# Minibinder mutations against a DUF1499 protein

The target was a DUF1499 domain-containing protein from Desulfovibrionaceae.

Target sequence: MNIRKIIPLILVLTLAGCEAAPGESPVKQTPLDPCPNTPNCVNSLESDPDHHIAPLTFEGSGEEALNRLKRIVEKLEGATIVSSNPEGFQAEFTTKLFGFVDDVSFLLQEEDKAIHVRSASRVGYWDLGANRRRVEKIREAFEKGPGD

Starting binder sequence: DEDEVNEVLSALVNFADSFTEKQREKARKVLLKNFGIDIPADRPYTKKDKKLFRKLARERFGPPQ

Structure prediction before any mutation:
């Protein structure tokens, strides 16, 4: 079933004022949702070692850091940025052979010079560490300094 | 490539019983190329096949956290 295609279409249909759904407000991105009790989710706001991953860190302007992060993510295979605002953005990573979708969300925390991250698979139980590896690859590119 | 291997193993461990023949053929190509293992695509996966998929995944990544 093509649930992914339905979700974008629903968002397009609701642009005319149906943005009031809890947790989907465009005004301010809410805190990243907790991980379910499955090993296919990491979240930097969680302390449970099974789900915890370090947030990304930056120096200088959070706006510039977030824009640089978006450029890095946009170039990754299978990635599509699906929403963005000054406080964060969301991307979908679609796998090459079977079309599974992993959701990756970023939330800027200017006070701590950090960008919090959640990376989670939509379906299945064991992702073989894919979500954690994805975040660490992104971190490596992002924390090496300004990329071109 | 490594991302294809990881995707195939994850899909097999999670969804082997739900694979179509086309999906099994995609997996067959990746398994043969990367592990030298030929699992027929023209039949549903057996219990022995699924045990092998979990073994390959555990050998490569360790058990789930």
């Amino acid at each position: 079933m093509n649930i992914r295609k339905i979700i974008p279409l629903i968002l397009v249909l609701t642009l005319a004022g149906c943005e009031a759904a809890p947790g989907e407000s465009p005004v301010k991105q809410t805190p990243l949702d907790p991980c379910p009790n499955t090993p296919n989710c990491v979240n930097s706001l969680e302390s449970d070692p099974d789900h915890h991953i370090a947030p990304l860190t930056f120096e200088g302007s959070g706006e510039e850091a977030l824009n640089r992060l978006k450029r890095i993510v946009e170039k990754l295979e299978g990635a599509t940025i699906v929403s963005s605002n000054p406080e964060g953005f969301q991307a979908e990573f679609t796998t090459k052979l079977f079309g599974f979708v992993d959701d990756v969300s970023f939330l800027l925390q200017e006070e701590d010079k950090a960008i919090h991250v959640r990376s989670a698979s939509r379906v299945g139980y064991w992702d073989l560490g894919a979500n954690r590896r994805r975040v660490e690859k992104i971190r490596e590119a992002f924390e090496k300094g300004p990329g071109d | 490539d490594e991302d294809e291997v990881n995707e195939v193993l994850s899909a097999l461990v999670n969804f082997a019983d739900s694979f179509t023949e086309k999906q099994r053929e995609k997996a067959r190509k990746v398994l043969l190329k990367n592990f030298g293992i030929d699992i027929p695509a023209d039949r549903p996966y057996t219990k022995k096949d699924k045990k092998l998929f979990r073994k390959l995944a555990r050998e490569r990544f360790g058990p789930p956290q």

All structures were computed, and so was every verdict on whether a mutation helped, hurt or preserved binding; nothing was measured.

## The Trp126 and Phe98 contacts

The first mutant combined A57K, in the binder's third helix, with P64W, in its tail. Both original residues lay against the target's Trp126. The pair was predicted to impair binding severely. No reliable bound arrangement emerged, so crowding around Trp126 by the larger side chains was only a guess.

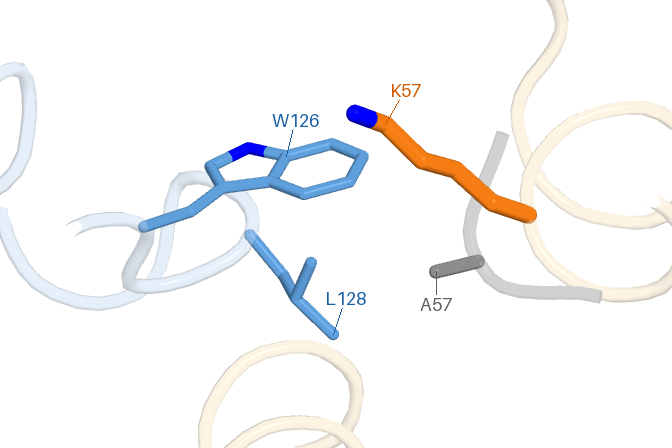
A57K near target Trp126 and Leu128, with the mutant laid onto the earlier pose (old side chain gray, new one orange, target residues blue). Here and below, any dashes link polar atoms that lie close in one sampled model; only those that persist from model to model count as bonds in the text.

E7W and F15L both altered the first helix. Glu7 had hydrogen-bonded to the target's Thr95 and the backbone of Lys96, Leu97 and Phe98, while Phe15 rested on target Phe100, Val123 and Gly124. Together they were predicted to impair binding greatly. Trp7 touched only Thr95, without the hydrogen bonds, and Leu15 reached only Phe100. Either loss could have been responsible.

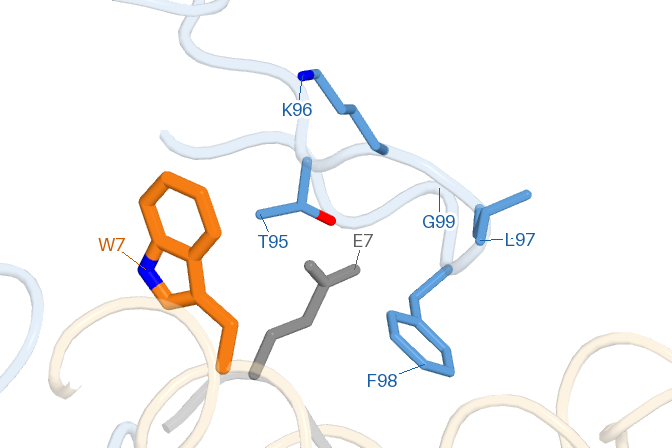
E7W beside the target stretch from Thr95 to Gly99.

N14S shortened a first-helix residue that touched target Gly124 and hydrogen-bonded to the backbone of Tyr125 and Trp126. It was predicted to impair binding. Ser14 kept the Gly124 and Tyr125 interactions but dropped the bond to Trp126, probably because serine was too short to span that stretch of loop.

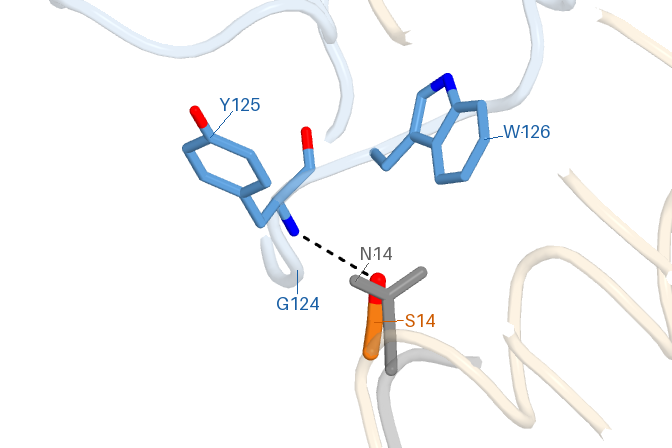
N14S with target Gly124, Tyr125 and Trp126.

D3Q was paired with Q23I. The binder's Asp3 had formed a salt bridge with target Lys137 while sitting near the like-charged Glu77, and Gln23, in the second helix, leaned on target Phe98. The prediction was impaired binding. Gln3 escaped the repulsion but gave up the salt bridge. Ile23 still met Phe98, but binder Phe19 no longer did, and binder Lys26 lost its bond to the target's Leu97 backbone. The two mutations' effects could not be separated.

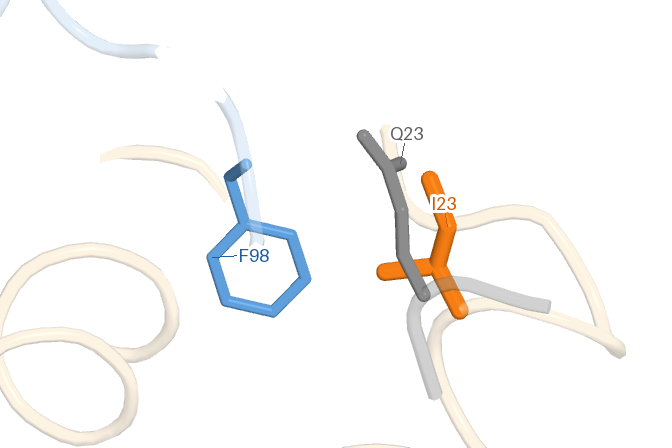
Q23I next to target Phe98.

## Along the first helix

E4I replaced a glutamate that formed a salt bridge with target Lys96 and touched Leu97. Predicted binding was essentially unchanged. Ile4 nestled against both residues, so nonpolar contact may have made up for the charge pair. Binder Asp3 also lost its link to target Lys137, suggesting that neither salt bridge was essential.

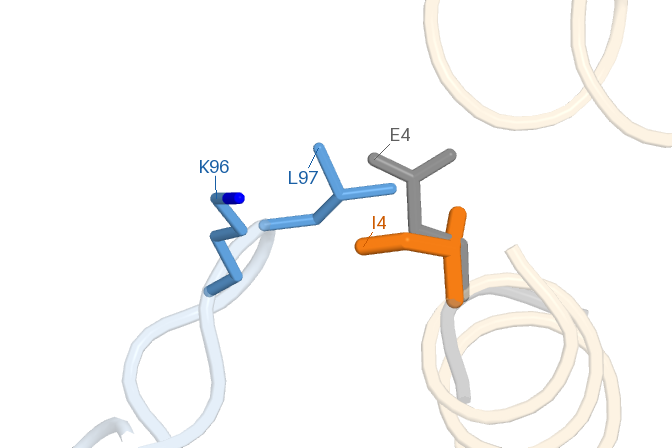
E4I with target Lys96 and Leu97.

A11I and V13I enlarged two nonpolar residues. Ala11 had sat against the target's Phe98 and Phe100, and Val13 only grazed its Trp126. This mutant was predicted to impair binding sharply. Ile11 kept both aromatic partners and Ile13 met target Trp126 and Leu128, but binder Val8 came away from Phe98. Extra bulk may have propped the helix off the surface.

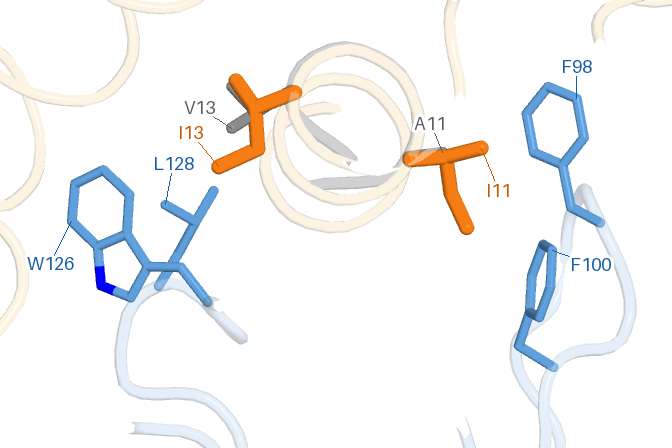
A11I and V13I among target Phe98, Phe100, Trp126 and Leu128.

Another mutant coupled A11I, again at the alanine facing target Phe98 and Phe100, with L9F, where leucine merely brushed target Leu128. A large impairment of binding was predicted. Phe9 stayed peripheral, binder Val8 again left Phe98, and binder Ser10 lost its bond to the target's Trp126 backbone. The shared A11I was the natural suspect, since a branched side chain needs more room than a methyl group, but it was never tried alone.

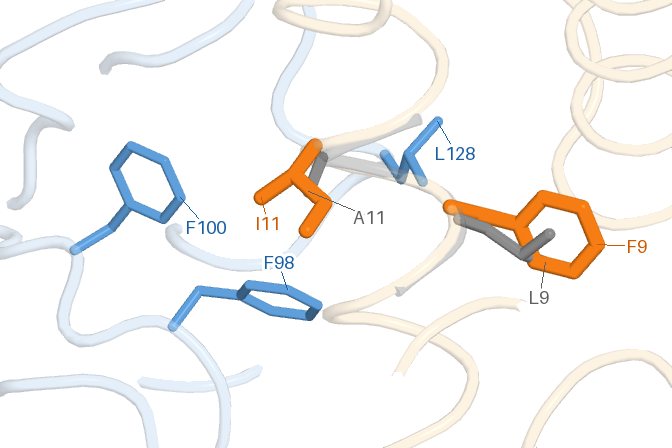
A11I and L9F with target Phe98, Phe100 and Leu128.

N6Y put an aromatic ring where asparagine had only skimmed target Leu128 and Arg133. It was predicted to impair binding, even though Tyr6 lay against Arg133 and hydrogen-bonded to it. The salt bridge from binder Asp3 to target Lys137 disappeared, but E4I had tolerated that, so the contacts offered no clear explanation.

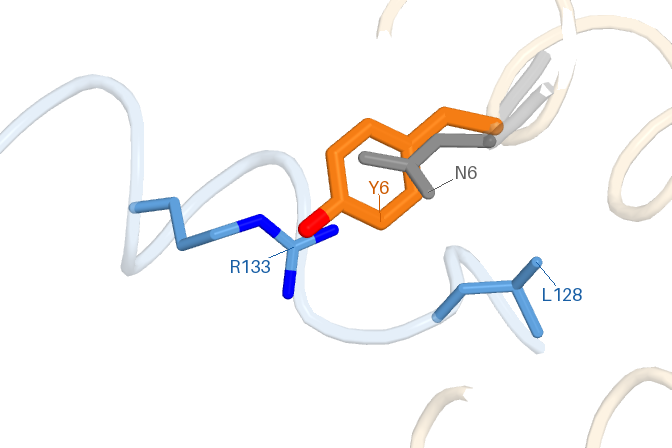
N6Y near target Leu128 and Arg133.

## The Thr95 to Phe98 stretch and the Trp126 loop

E7R reversed the charge of the glutamate that bonded to target Thr95 and the backbone from Lys96 to Phe98. It was predicted to impair binding drastically, and the model could not settle on a trustworthy complex. A carboxylate can accept hydrogen bonds from a run of backbone NH groups, whereas arginine's side chain is a donor and probably could not serve this site.

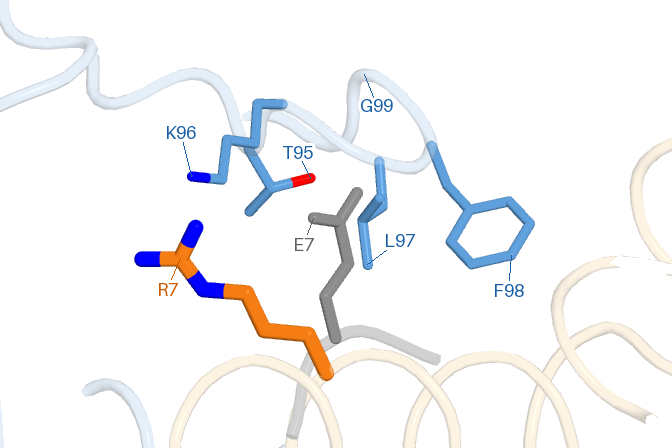
E7R with target Thr95, Lys96, Leu97, Phe98 and Gly99.

A57L enlarged the third-helix alanine that touched target Trp126. Binding was predicted to be impaired. Leu57 contacted target Leu128 instead, and the neighboring binder residue Arg58 also lost Trp126. The small alanine apparently let the helix approach the tryptophan closely, which would also fit the earlier result with A57K and P64W.

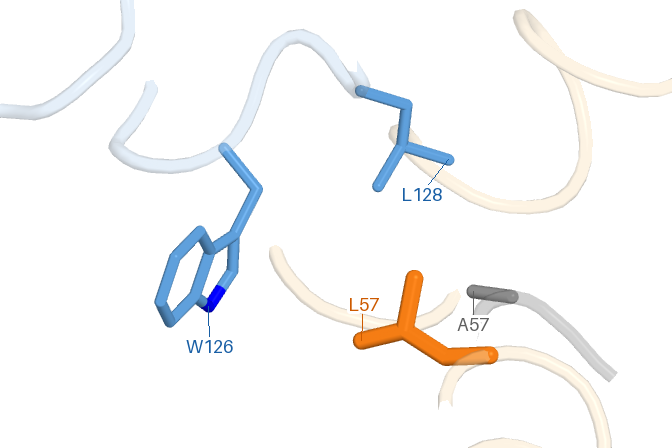
A57L with target Trp126 and Leu128.

E7Y offered a ring and a hydroxyl in place of the glutamate bonded to the target's Thr95 to Phe98 stretch. This was predicted to impair binding heavily. Tyr7 touched target Thr95 and Ala130 and formed hydrogen bonds with Asp102 and Arg134, but it abandoned the backbone site. The new polar partners seemed a poor substitute.

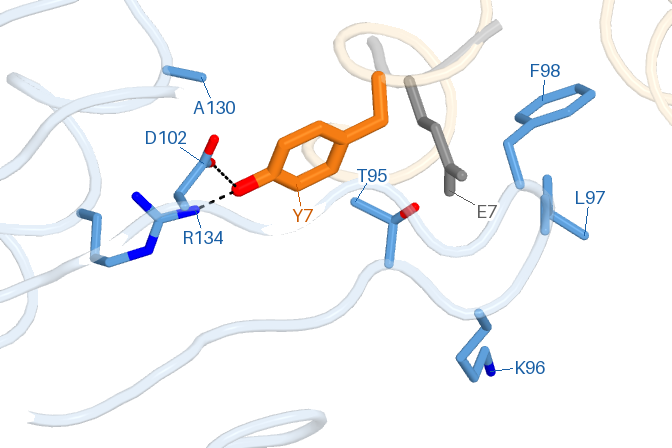
E7Y with target Thr95 to Phe98, Asp102, Ala130 and Arg134.

E7M swapped that same backbone-bonding glutamate for an uncharged side chain of similar length. Here too, the predicted impairment of binding was large. Met7 preserved the packing against target Thr95, Leu97 and Phe98 but made none of the hydrogen bonds. Filling the space was evidently insufficient, which pointed to the carboxylate as the important feature.

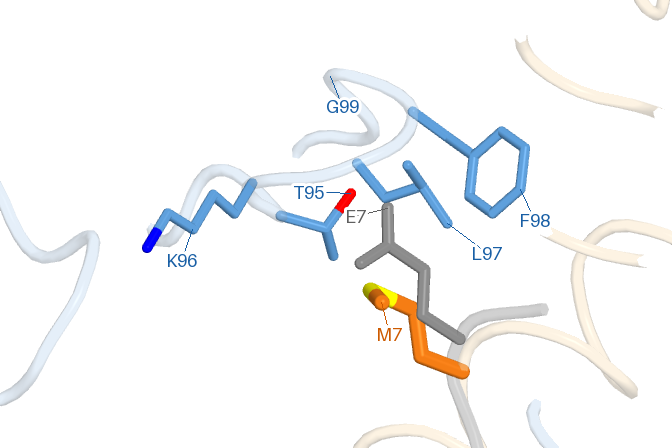
E7M against the target's Thr95 to Gly99 stretch.

N14Q added a methylene to the asparagine that touched target Gly124 and bonded to the Tyr125 and Trp126 backbone. The mutation was predicted to impair binding. Gln14 retained those interactions and also leaned on Trp126, while binder Arg58 lost contact with that residue. Taken with N14S, this suggested that the site suited a side chain of asparagine's length.

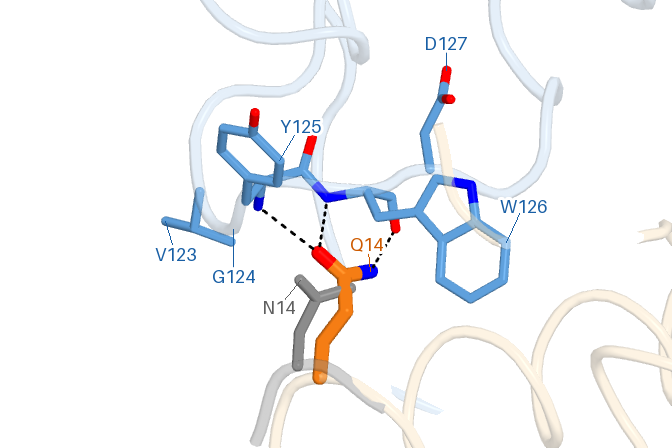
N14Q beside the target loop from Val123 to Asp127.

## Around Leu128

F61Y added a hydroxyl to the third-helix ring that rested on target Leu128. It was predicted to improve binding, and this mutant became the working design. Tyr61 kept the Leu128 contact, and binder Asn6 gained a hydrogen bond to that residue's backbone. The hydroxyl had no evident bonding partner of its own, so the benefit may have come from a subtle change in how the helices sat.

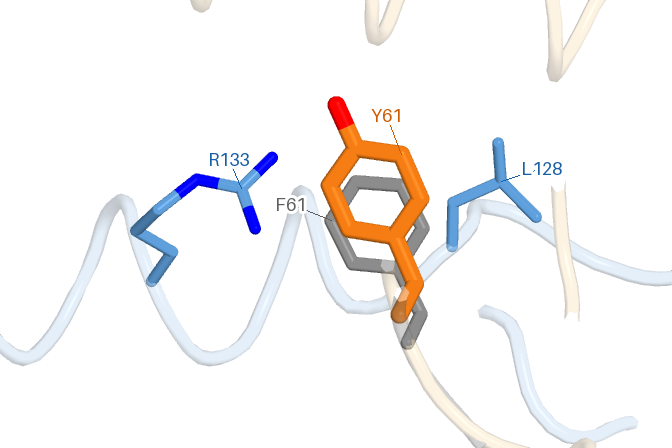
F61Y with target Leu128 and Arg133, the old binder laid onto the new pose.

N6Y was then tried with Tyr61 present, where Asn6 hydrogen-bonded to target Arg133 and the Leu128 backbone. Relative to the working design, it was predicted to impair binding. Tyr6 lay against target Leu128 and Ala130 without those bonds, and binder Ser10 lost its bond to target Trp126. Across both backgrounds, a bulky ring seemed to fit this spot less well than a compact amide.

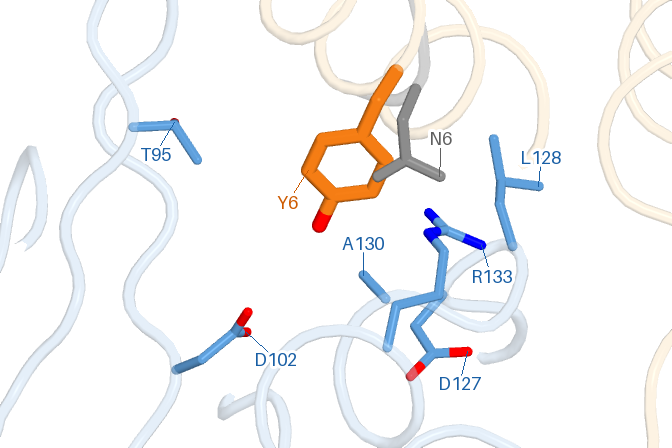
N6Y among target residues including Asp127, Leu128, Ala130 and Arg133.

S10Y replaced a first-helix serine that bonded to the target's Trp126 backbone and touched Leu128. Binding was predicted to stay about the same. Tyr10 spread across target Phe100, Trp126, Asp127 and Leu128 and bonded to the Val123 backbone. Those gains may have been offset by losing the serine's bond and the one from binder Asn6 to Leu128, and Ser10 was retained.

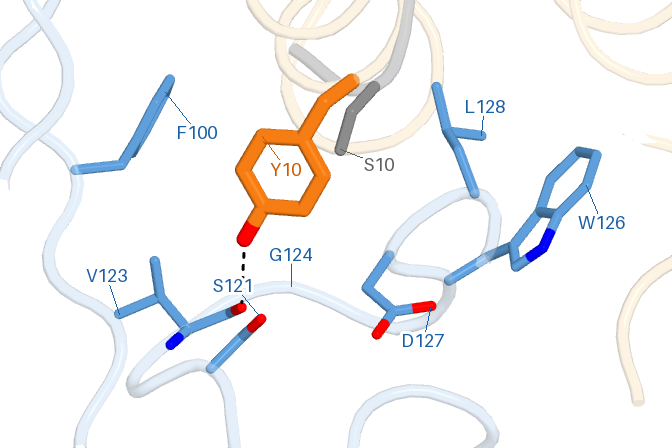
S10Y with target residues including Phe100, Val123, Trp126, Asp127 and Leu128.

## The first helix from Lys96 to Trp126

E7Y was combined with V8A, changing both the glutamate bonded to the target's Thr95 to Phe98 stretch and the valine resting on Phe98. The combination was predicted to impair binding severely. Tyr7 touched only Thr95, and Ala8 scarcely reached target Leu97. Because E7Y alone had been very damaging in the earlier background, this revealed little about V8A.

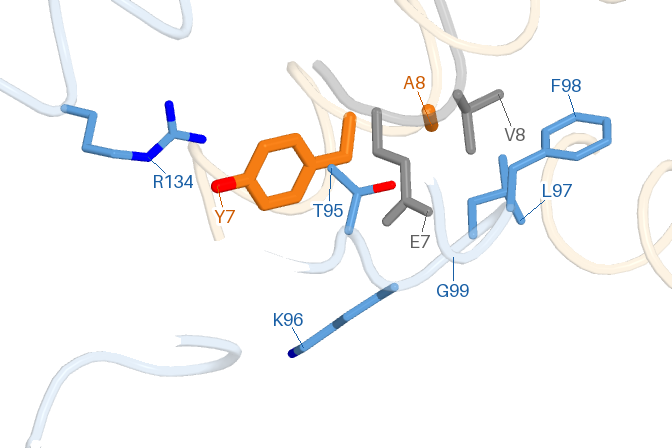
E7Y and V8A with target Thr95 to Gly99 and Arg134.

V8W placed a much larger side chain where valine met target Phe98. It was predicted to leave binding roughly as it was. Trp8 covered both Leu97 and Phe98, but binder Gln23 lost Phe98, and binder Asn6 and Ser10 lost their bonds to the target backbone. The position apparently had room, though at a cost elsewhere, and the working design kept Val8.

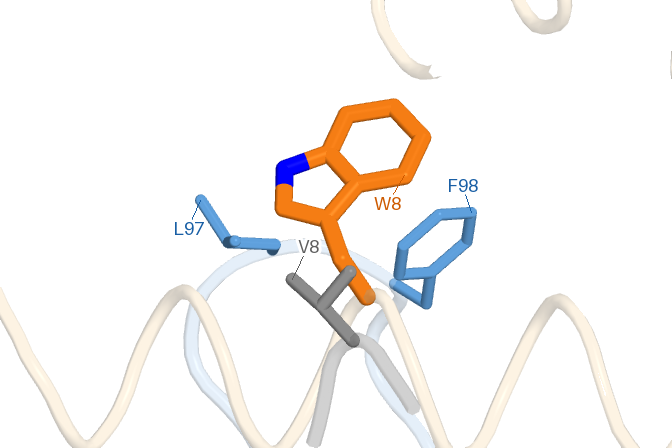
V8W against target Leu97 and Phe98.

E4D and N14D were made together. In the working design, Glu4 touched target Leu97 without a salt bridge, while Asn14 met target Gly124 and bonded to the Tyr125 and Trp126 backbone. The pair was predicted to improve binding and was carried forward. Asp4 formed a salt bridge with target Lys96 and kept Leu97. Asp14 preserved its interactions and added packing against Tyr125, while binder Asn6 switched its backbone bond from target Leu128 to Asp127. Aspartate matches asparagine's length, and its charge could strengthen bonds to backbone NH groups, but neither mutation was isolated to earn the credit.

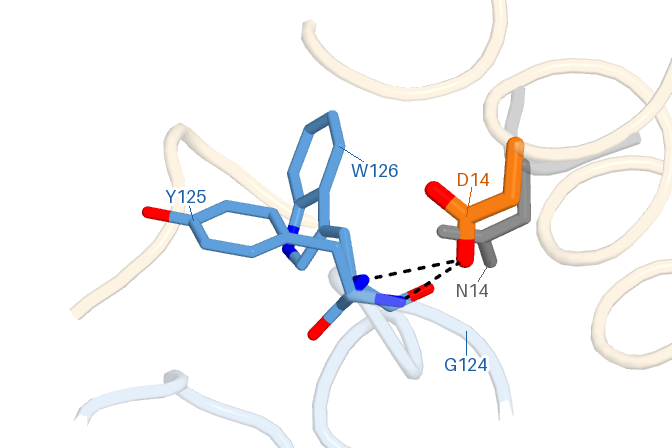
N14D with target Gly124, Tyr125 and Trp126.

## What this target wants from a binder

The best design overall carried E4D, N14D and F61Y. It had a confidently modelled interface and was predicted to improve binding greatly over the start.

Final binder sequence: DEDDVNEVLSALVDFADSFTEKQREKARKVLLKNFGIDIPADRPYTKKDKKLFRKLARERYGPPQ

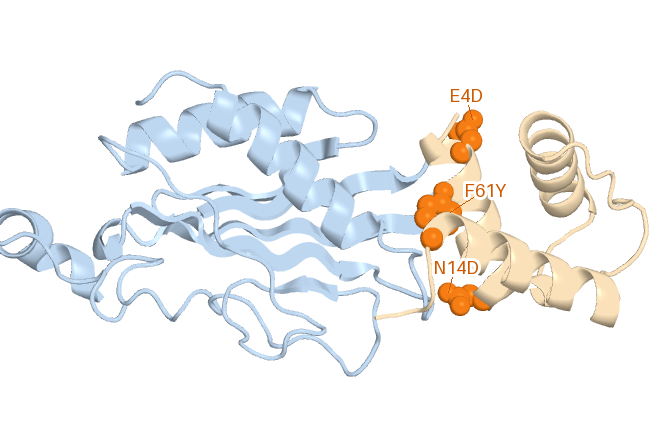
The whole final complex, with the target pale blue, the binder pale orange and the side chains that differ from the start as orange spheres.

The predictions favored a first helix that presented polar side chains to the target's backbone. Glu7 was the clearest requirement, since every mutant lacking it fared far worse, even when packing survived. Binder position 14 favored the length of asparagine or aspartate at the target's Tyr125 and Trp126, and position 6 favored asparagine over tyrosine.

Around these anchors, the favored design covered target Phe98 and Phe100 with a small Ala11 and an aromatic Phe15, supported at Phe98 by Val8, Phe19, Gln23 and Lys26, though the evidence at positions 11 and 15 came only from double mutants. On the third helix, the predictions favored a small Ala57 beside target Trp126 and Tyr61 against target Leu128 and Arg133. Binder positions 4, 8 and 10 were more forgiving, each accepting a very different side chain without a net gain.

The predictions argued against removing the carboxylate at position 7, changing the reach of position 14, and adding bulk at positions 6, 57 and probably 11. Extra contacts from a large side chain did not by themselves improve predicted binding.